# Substitutions in a minibinder against a roadblock dynein light chain

The target is a roadblock dynein light chain from Oligohymenophorea, a group of ciliates. The site spans its N-terminal helix, a largely hydrophobic face of its sheet and the surrounding loops. The binder, 73 residues long, meets it mainly through helices 2 and 3.

Nothing here has been made or tested: structures and binding outcomes alike are predictions.

Target sequence: MSEVEETLNRIKTHKSVQGIVIVNNEGNIIRTTYEGDQKSLGEKIAINIPQLAAKAKSTVRDLDENNHLVFLRIKSDRNEIMVAPDKDFMLIVVQGKSDKKEDAD

Starting binder: SDEEVAERYEELSEEVKEKAEASDKPYLKLAHFRFSVYKFYAEYAEEDGDNPVIKEIARVFFALGLESYKKSQ

This is the structural model for those sequences.
């Protein structure tokens, strides 16, 4: 638990990271960085992203029943949503315009 | 550090895989799965220009794999 928490805290320190949401298999938020005025955005992410990921998971399995979705990346004109599914939860990281094109190679 | 995690992964991954294959214990299977996801993300981050956010996601799965392995003991 503490190792996971430390890692999540390190993700938050990257300036391109806009927010993090972790949901369980029941759709409940386990962890989130979205507070105050941003709380409703975190709730929208928790409702919508797992639904999209569930479709992606079923598609991967329908194409090859021995395969699993490991990573889903949604790139829009303003941000990226990185979705890392697990057996017990789903890690969702929202990254704004990344420094990787300018600072990181 | 990423190097420390990679070294710990190399020390543990084969042991966990063998135990998970020899048993139907859920936490062993989960530990093996999460270590495999760590490896995928670590390699993917390298291909994505050493993307630091993806590297941190990889570390989450390694930490979770360790947690699952501890629960299996």
């Amino acid at each position: 638990m503490s190792e996971v928490e430390e890692t999540l805290n390190r993700i938050k320190t990257h300036k391109s990271v806009q927010g993090i949401v972790i949901v369980n298999n029941e759709g409940n938020i386990i962890r989130t960085t979205y507070e105050g005025d941003q709380k409703s955005l975190g709730e929208k992410i928790a409702i919508n992203i797992p639904q999209l990921a569930a479709k992606a998971k079923s598609t991967v399995r329908d194409l090859d029943e021995n395969n699993h979705l490991v990573f889903l990346r949604i790139k829009s004109d303003r941000n990226e949503i990185m979705v890392a599914p697990d057996k017990d939860f789903m890690l969702i990281v929202v990254q704004g315009k990344s420094d990787k094109k300018e600072d990181a190679d | 550090s990423d190097e420390e995690v990679a070294e710990r992964y190399e020390e543990l991954s084969e042991e966990v895989k063998e135990k998970a294959e020899a048993s139907d214990k859920p936490y062993l299977k989960l530990a093996h799965f999460r270590f495999s996801v760590y490896k995928f993300y670590a390699e993917y981050a390298e291909e994505d220009g050493d993307n630091p956010v993806i590297k941190e996601i990889a570390r989450v799965f390694f930490a979770l794999g360790l947690e699952s392995y501890k629960k299996s003991q």

Each step makes one substitution in the working design, meaning the best binder so far, and is judged against it.

## Step 1: aspartate 50 to asparagine

Asp50 sits in a binder loop with no stable target contact. Following the substitution, the complex shows essentially unchanged predicted binding. Asn50 finds no partner either, so aspartate stays.

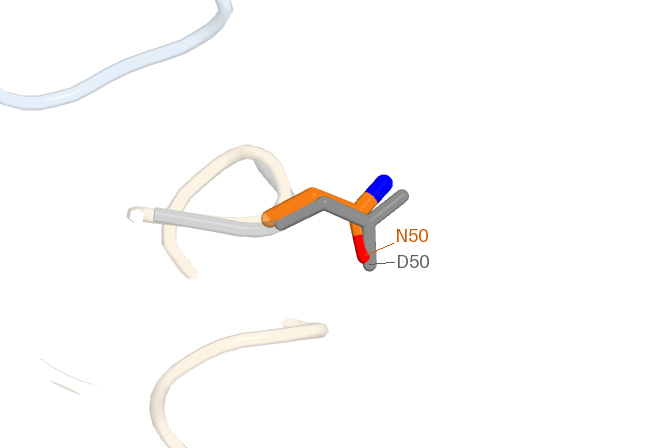
Aspartate 50 to asparagine, with the old side chain gray and the new one orange; target residues, blue in close-ups, are too distant to appear. Only one of the repeated predictions is pictured each time, with dashes for its possible hydrogen bonds; the text goes by what most predictions agree on, which may be fewer bonds.

## Step 2: isoleucine 54 to leucine

Here it is Ile54, on binder helix 3 against target Met82, that is replaced, and the result is predicted to bind about as tightly as the working design. Leucine reaches target Phe71 as well, but the two similar side chains seem to serve equally. Isoleucine stays.

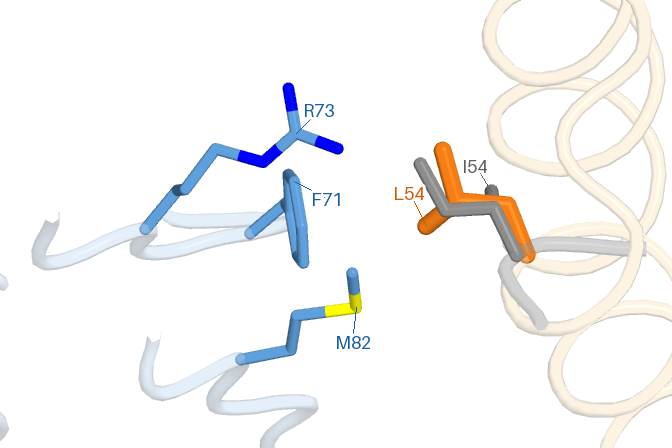
Isoleucine 54 to leucine, with target Phe71, Arg73 and Met82.

## Step 3: alanine 63 to lysine

Ala63, on binder helix 3, rests against target Glu3 and Val4. Lysine probably leaves binding just as tight, by prediction, and is not kept. It touches Glu3 without forming a salt bridge and loses Val4, while binder Ile57 parts from target Met82.

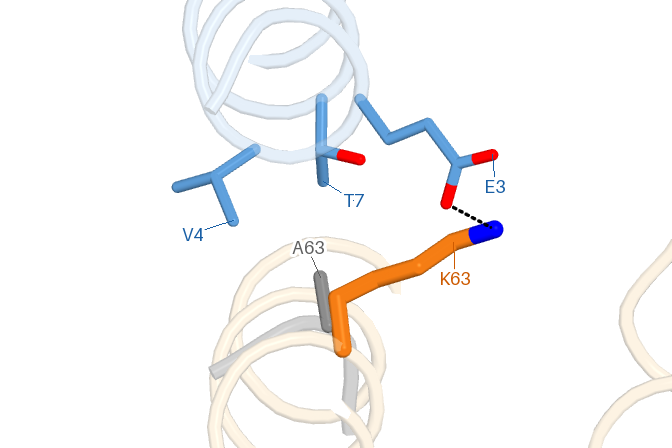
Alanine 63 to lysine, with target Glu3, Val4 and Thr7.

## Step 4: arginine 34 to glutamate

Arg34, on binder helix 2, forms salt bridges with Asp86 and Asp88 in a target loop. Following the charge reversal, predicted binding is severely impaired. The binder docks differently, with Glu34 paired to target Arg31, plausibly because the acidic loop repels it.

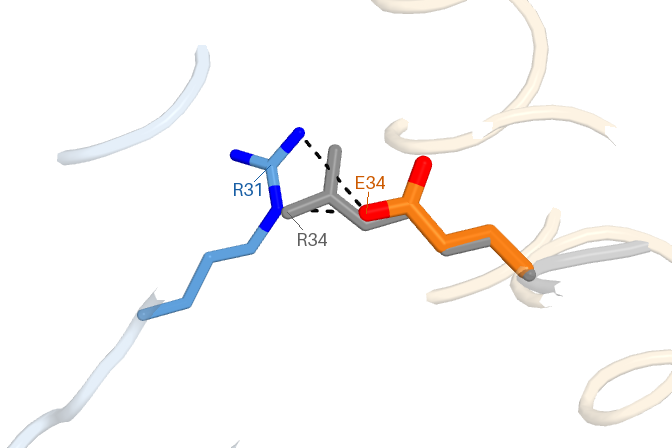
Arginine 34 to glutamate, with target Arg31 and the old binder overlaid on the new pose.

## Step 5: arginine 8 to valine

The residue under test is Arg8, on binder helix 1, which only grazes target Glu3. The variant is modelled as binding about as tightly as the working design and is set aside. Valine has no lasting contact, suggesting that the original touch adds little here.

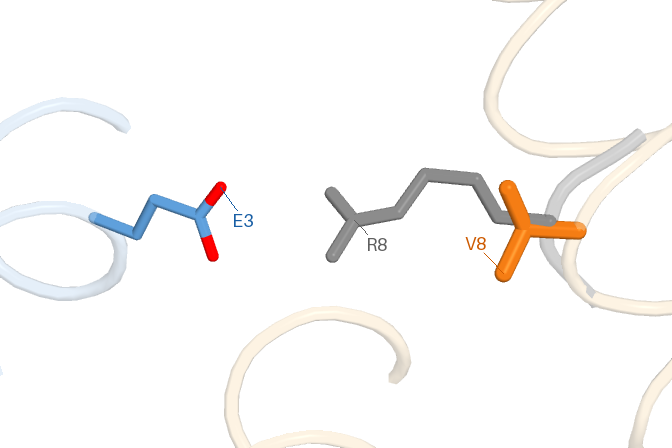
Arginine 8 to valine, with target Glu3.

## Step 6: arginine 34 to glutamine

Glutamine puts a neutral amide where binder Arg34 pairs with target Asp86 and Asp88. The prediction is that this leaves binding much weaker. Gln34 hydrogen-bonds to Asp86, but that apparently cannot replace a positive charge shared between the aspartates.

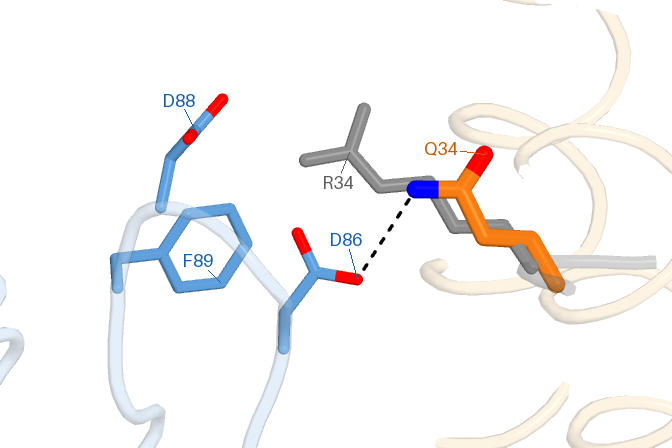
Arginine 34 to glutamine, with target Asp86, Asp88 and Phe89.

## Step 7: glutamate 67 to arginine

Glu67, late in binder helix 3, brushes target Met1. Following the substitution, computed binding is about the same, so glutamate stays. Arginine only skims target Met1 and Val4, and neither side chain offers a charge to pair with.

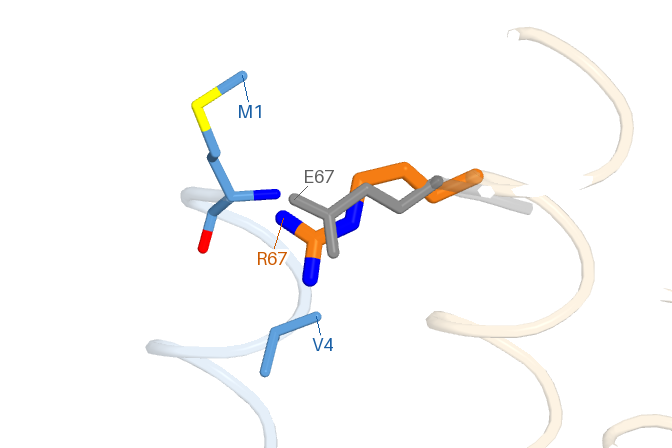
Glutamate 67 to arginine, with target Met1 and Val4.

## Step 8: arginine 59 to aspartate

This time it is Arg59, on binder helix 3 near the like charge of target Arg10, that changes. The result is expected to bind about as tightly as the working design and is not kept. Asp59 forms a salt bridge with Arg10, perhaps too exposed to water to be worth much.

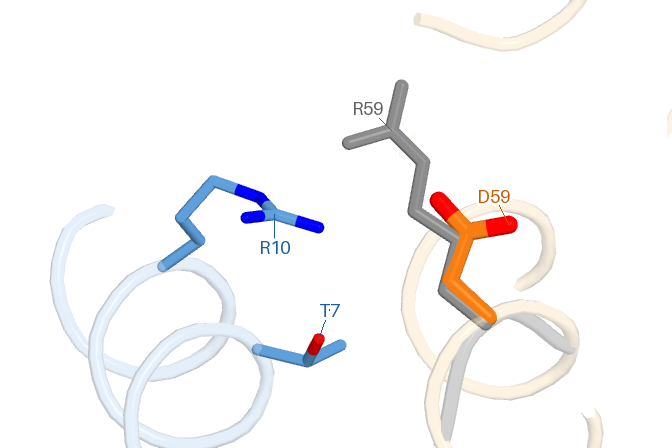
Arginine 59 to aspartate, with target Thr7 and Arg10.

## Step 9: arginine 34 to tyrosine

An aromatic ring replaces the binder arginine that bridges target Asp86 and Asp88. Going by the prediction, this probably leaves binding far looser. The binder shifts, and Tyr34 lies against target Ile22. Binder Leu30 moves from target Lys87 to Phe89, binder Phe33 picks up target Asp86 and Phe89, and binder Tyr41 leaves target Phe71 and Ala84. The new packing seems a poor trade for the salt bridges.

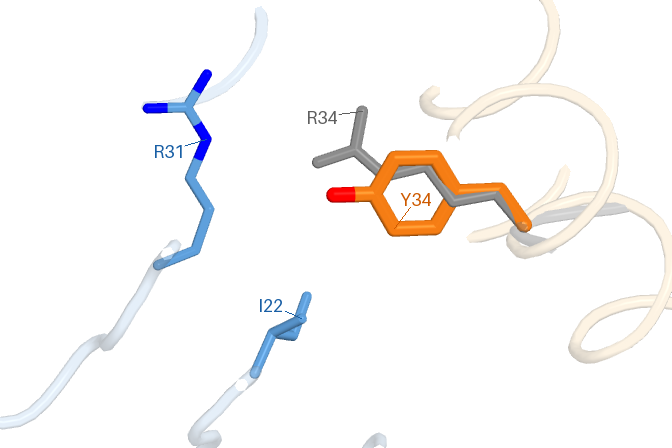
Arginine 34 to tyrosine, with target Ile22 and Arg31 and the old binder overlaid on the new pose.

## Step 10: arginine 59 to isoleucine

Isoleucine removes the binder's positive charge beside target Arg10. Following this substitution, modelled binding is about unchanged, and arginine stays. Ile59 leans on target Thr7, and binder Phe61 gains target Pro85. With positive, negative and nonpolar side chains faring alike, position 59 looks permissive.

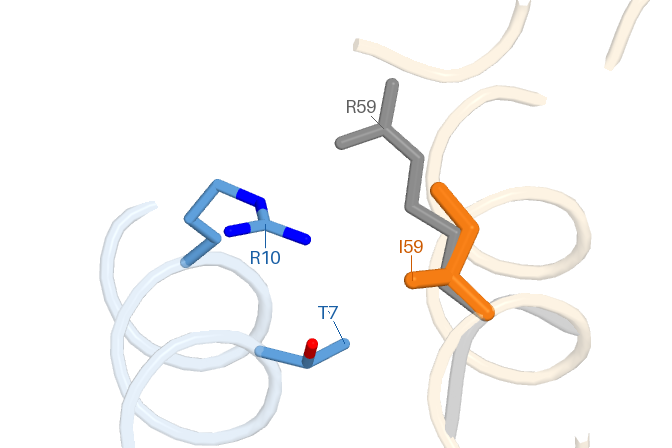
Arginine 59 to isoleucine, with target Thr7 and Arg10.

## Step 11: valine 60 to leucine

Now it is Val60, on binder helix 3 against target Thr7, that is replaced, and the result is predicted to bind more tightly than the working design. Leu60 spans Val4, Thr7 and Leu8 on the target helix, although binder Ile57 loses target Met82 and Val93. The longer side chain likely fills hydrophobic space beyond valine's reach. Leu60 is carried forward.

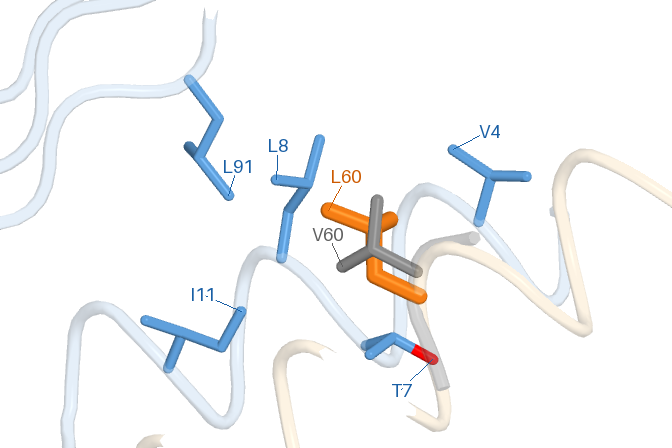
Valine 60 to leucine, with target Val4, Thr7, Leu8, Ile11 and Leu91.

## Step 12: valine 53 to phenylalanine

Val53, early in binder helix 3, nestles among target His14, Val17 and Met82. Phenylalanine is expected to leave the binder holding far less tightly. The ring adds target Ser16 and Gln95, but binder Ile57 loses target Leu91. Its bulk may prop the helix away from the sheet, so touching more residues need not mean a better fit.

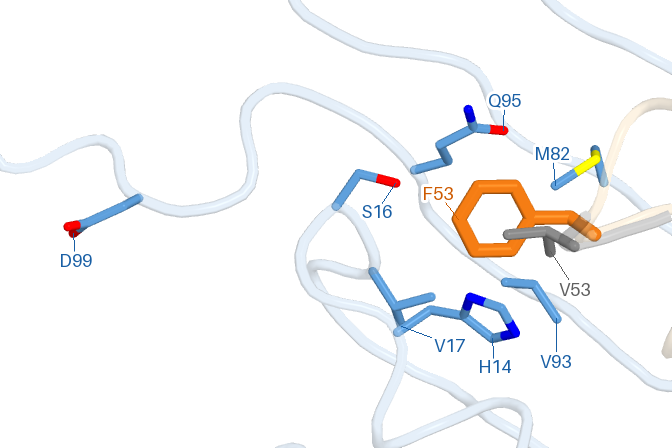
Valine 53 to phenylalanine, with target residues including His14, Ser16, Val17, Met82 and Gln95.

## Step 13: arginine 34 to leucine

Leucine puts a hydrocarbon where binder Arg34 meets target Asp86 and Asp88. Following the substitution, predicted binding falls sharply. Leu34 has no stable partner, and the binder shifts, with its Leu30 and Phe33 repacking as in step 9. Binder Tyr41 also loses its packing and backbone hydrogen bond to target Val70. Arg34 may therefore help set the binder's position.

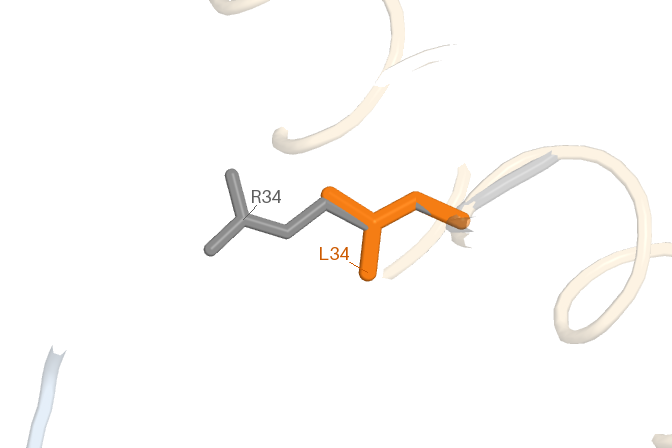
Arginine 34 to leucine, with the old binder overlaid on the new pose and no target residue near enough to draw.

## Step 14: aspartate 50 to asparagine, alongside Leu60

It is the binder's loop residue Asp50, still without a stable target contact, that is evaluated again. The result is a tighter predicted binder than the working design. Asn50 makes no lasting contact either, while the distant binder Glu67 settles against target Val4. These contacts do not explain the gain or the difference from step 1. Asn50 is carried forward.

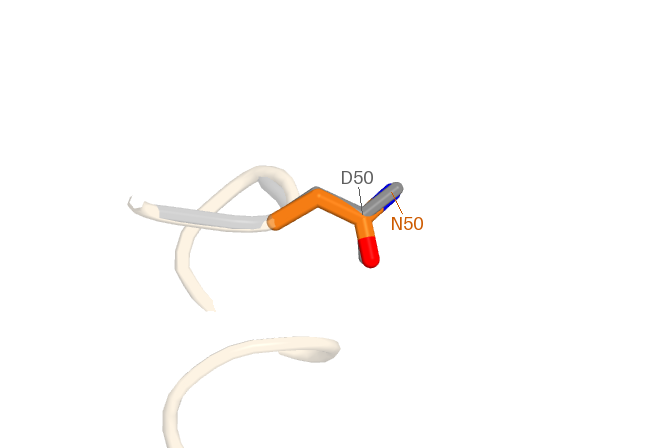
Aspartate 50 to asparagine, with no target residue near enough to draw.

## Step 15: arginine 34 to asparagine

A short amide replaces the binder arginine that reaches target Asp86 and Asp88. Probably this leaves binding much weaker, as modelled. Asn34 scarcely reaches Asp86, and binder Glu67 loses target Val4. Asparagine appears to lack both the length and the charge required.

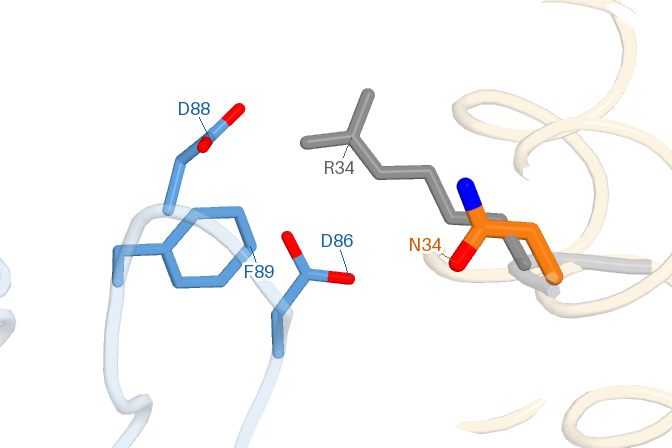
Arginine 34 to asparagine, with target Asp86, Asp88 and Phe89.

## Step 16: valine 37 to arginine

Val37, on binder helix 2, makes only glancing contact with target Val70. Following the substitution, the complex shows greatly improved predicted binding. Arg37 lies along Val70 and hydrogen-bonds to the backbone of target Leu69 and Pro85, while binder Ile57 gains target Phe71. Arginine's length likely lets it cross a gap and offer hydrogen bonds to backbone carbonyls, with no acidic side chain needed. Arg37 is carried forward.

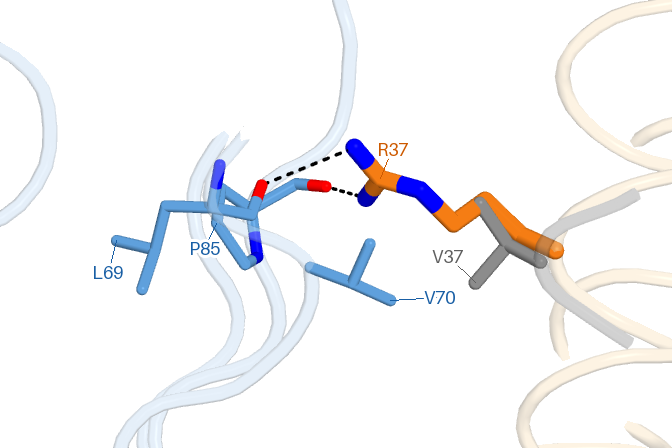
Valine 37 to arginine, with target Leu69, Val70 and Pro85.

## Step 17: phenylalanine 40 to leucine

Under evaluation is Phe40, which covers target Val70 from binder helix 2. The variant is computed to bind about as tightly as the working design. Leucine keeps the Val70 contact, and binder Leu60 gains target Ile11. The ring seems dispensable, but phenylalanine stays.

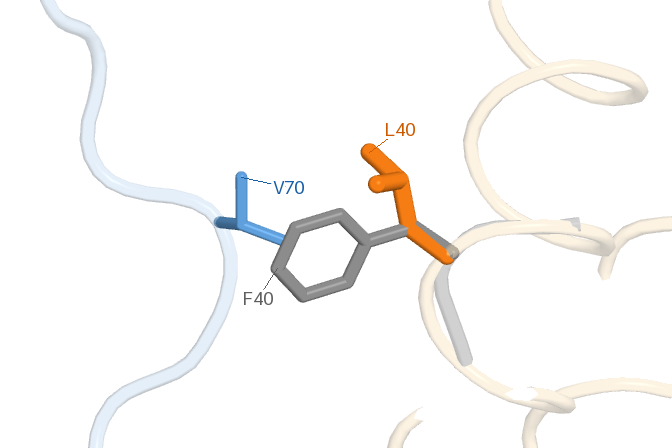
Phenylalanine 40 to leucine, with target Val70.

## Step 18: arginine 34 to serine

Binder Arg34 still bridges target Asp86 and Asp88, now a helical turn from binder Arg37. Serine is predicted to leave binding far weaker. Ser34 holds no target contact. Binder Arg8 loses a salt bridge to target Glu3, and binder Leu30 and Phe33 lose target Lys87 and Asp86 respectively, though binder Val53 gains target Val93. Arg37 apparently cannot stand in for Arg34.

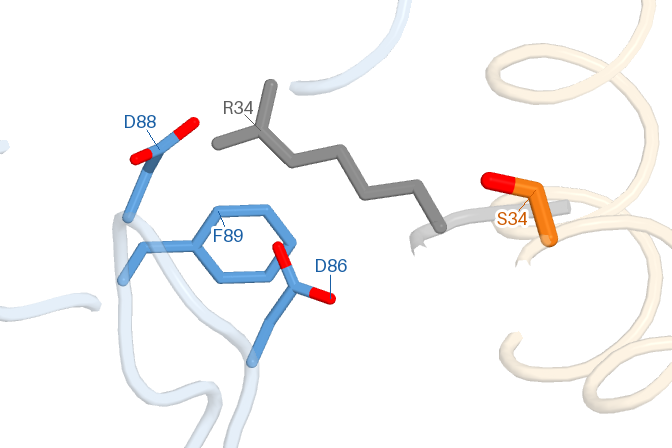
Arginine 34 to serine, with target Asp86, Asp88 and Phe89.

## The final design

The best design carries valine 60 to leucine, aspartate 50 to asparagine and valine 37 to arginine. It is predicted to bind far better than the start, with a confidently modelled interface.

Final binder: SDEEVAERYEELSEEVKEKAEASDKPYLKLAHFRFSRYKFYAEYAEEDGNNPVIKEIARLFFALGLESYKKSQ

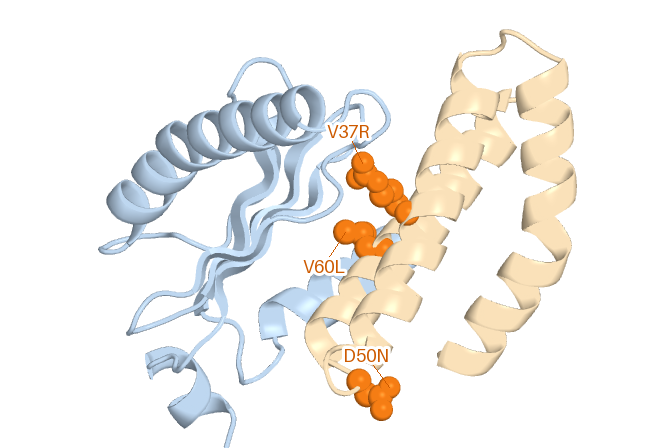
The final complex, with the target pale blue, the binder pale orange and side chains that differ from the start as orange spheres.

## What this target wants

Above all, the predictions favor arginines at binder positions 34 and 37, the first facing target Asp86 and Asp88, the second reaching the backbone of target Leu69 and Pro85. Every acidic, neutral polar or hydrophobic replacement tried at 34 fares far worse; lysine is untested.

On binder helix 3, they favor hydrophobic side chains sized to their space: leucine at 60 against the target helix, and compact valine at 53, where phenylalanine is best avoided. Binder Tyr41, Tyr44, Ile57, Phe61 and Leu64 supply further packing, and binder Asp48 and Glu56 pair with target Arg73 and Arg10, though no step tests these directly.

Binder positions 40 and 54 accept leucine, and the charge changes tried at 8, 59, 63 and 67 make little predicted difference. Asparagine at 50 is favored only in the design that already has Leu60, for reasons that remain unclear.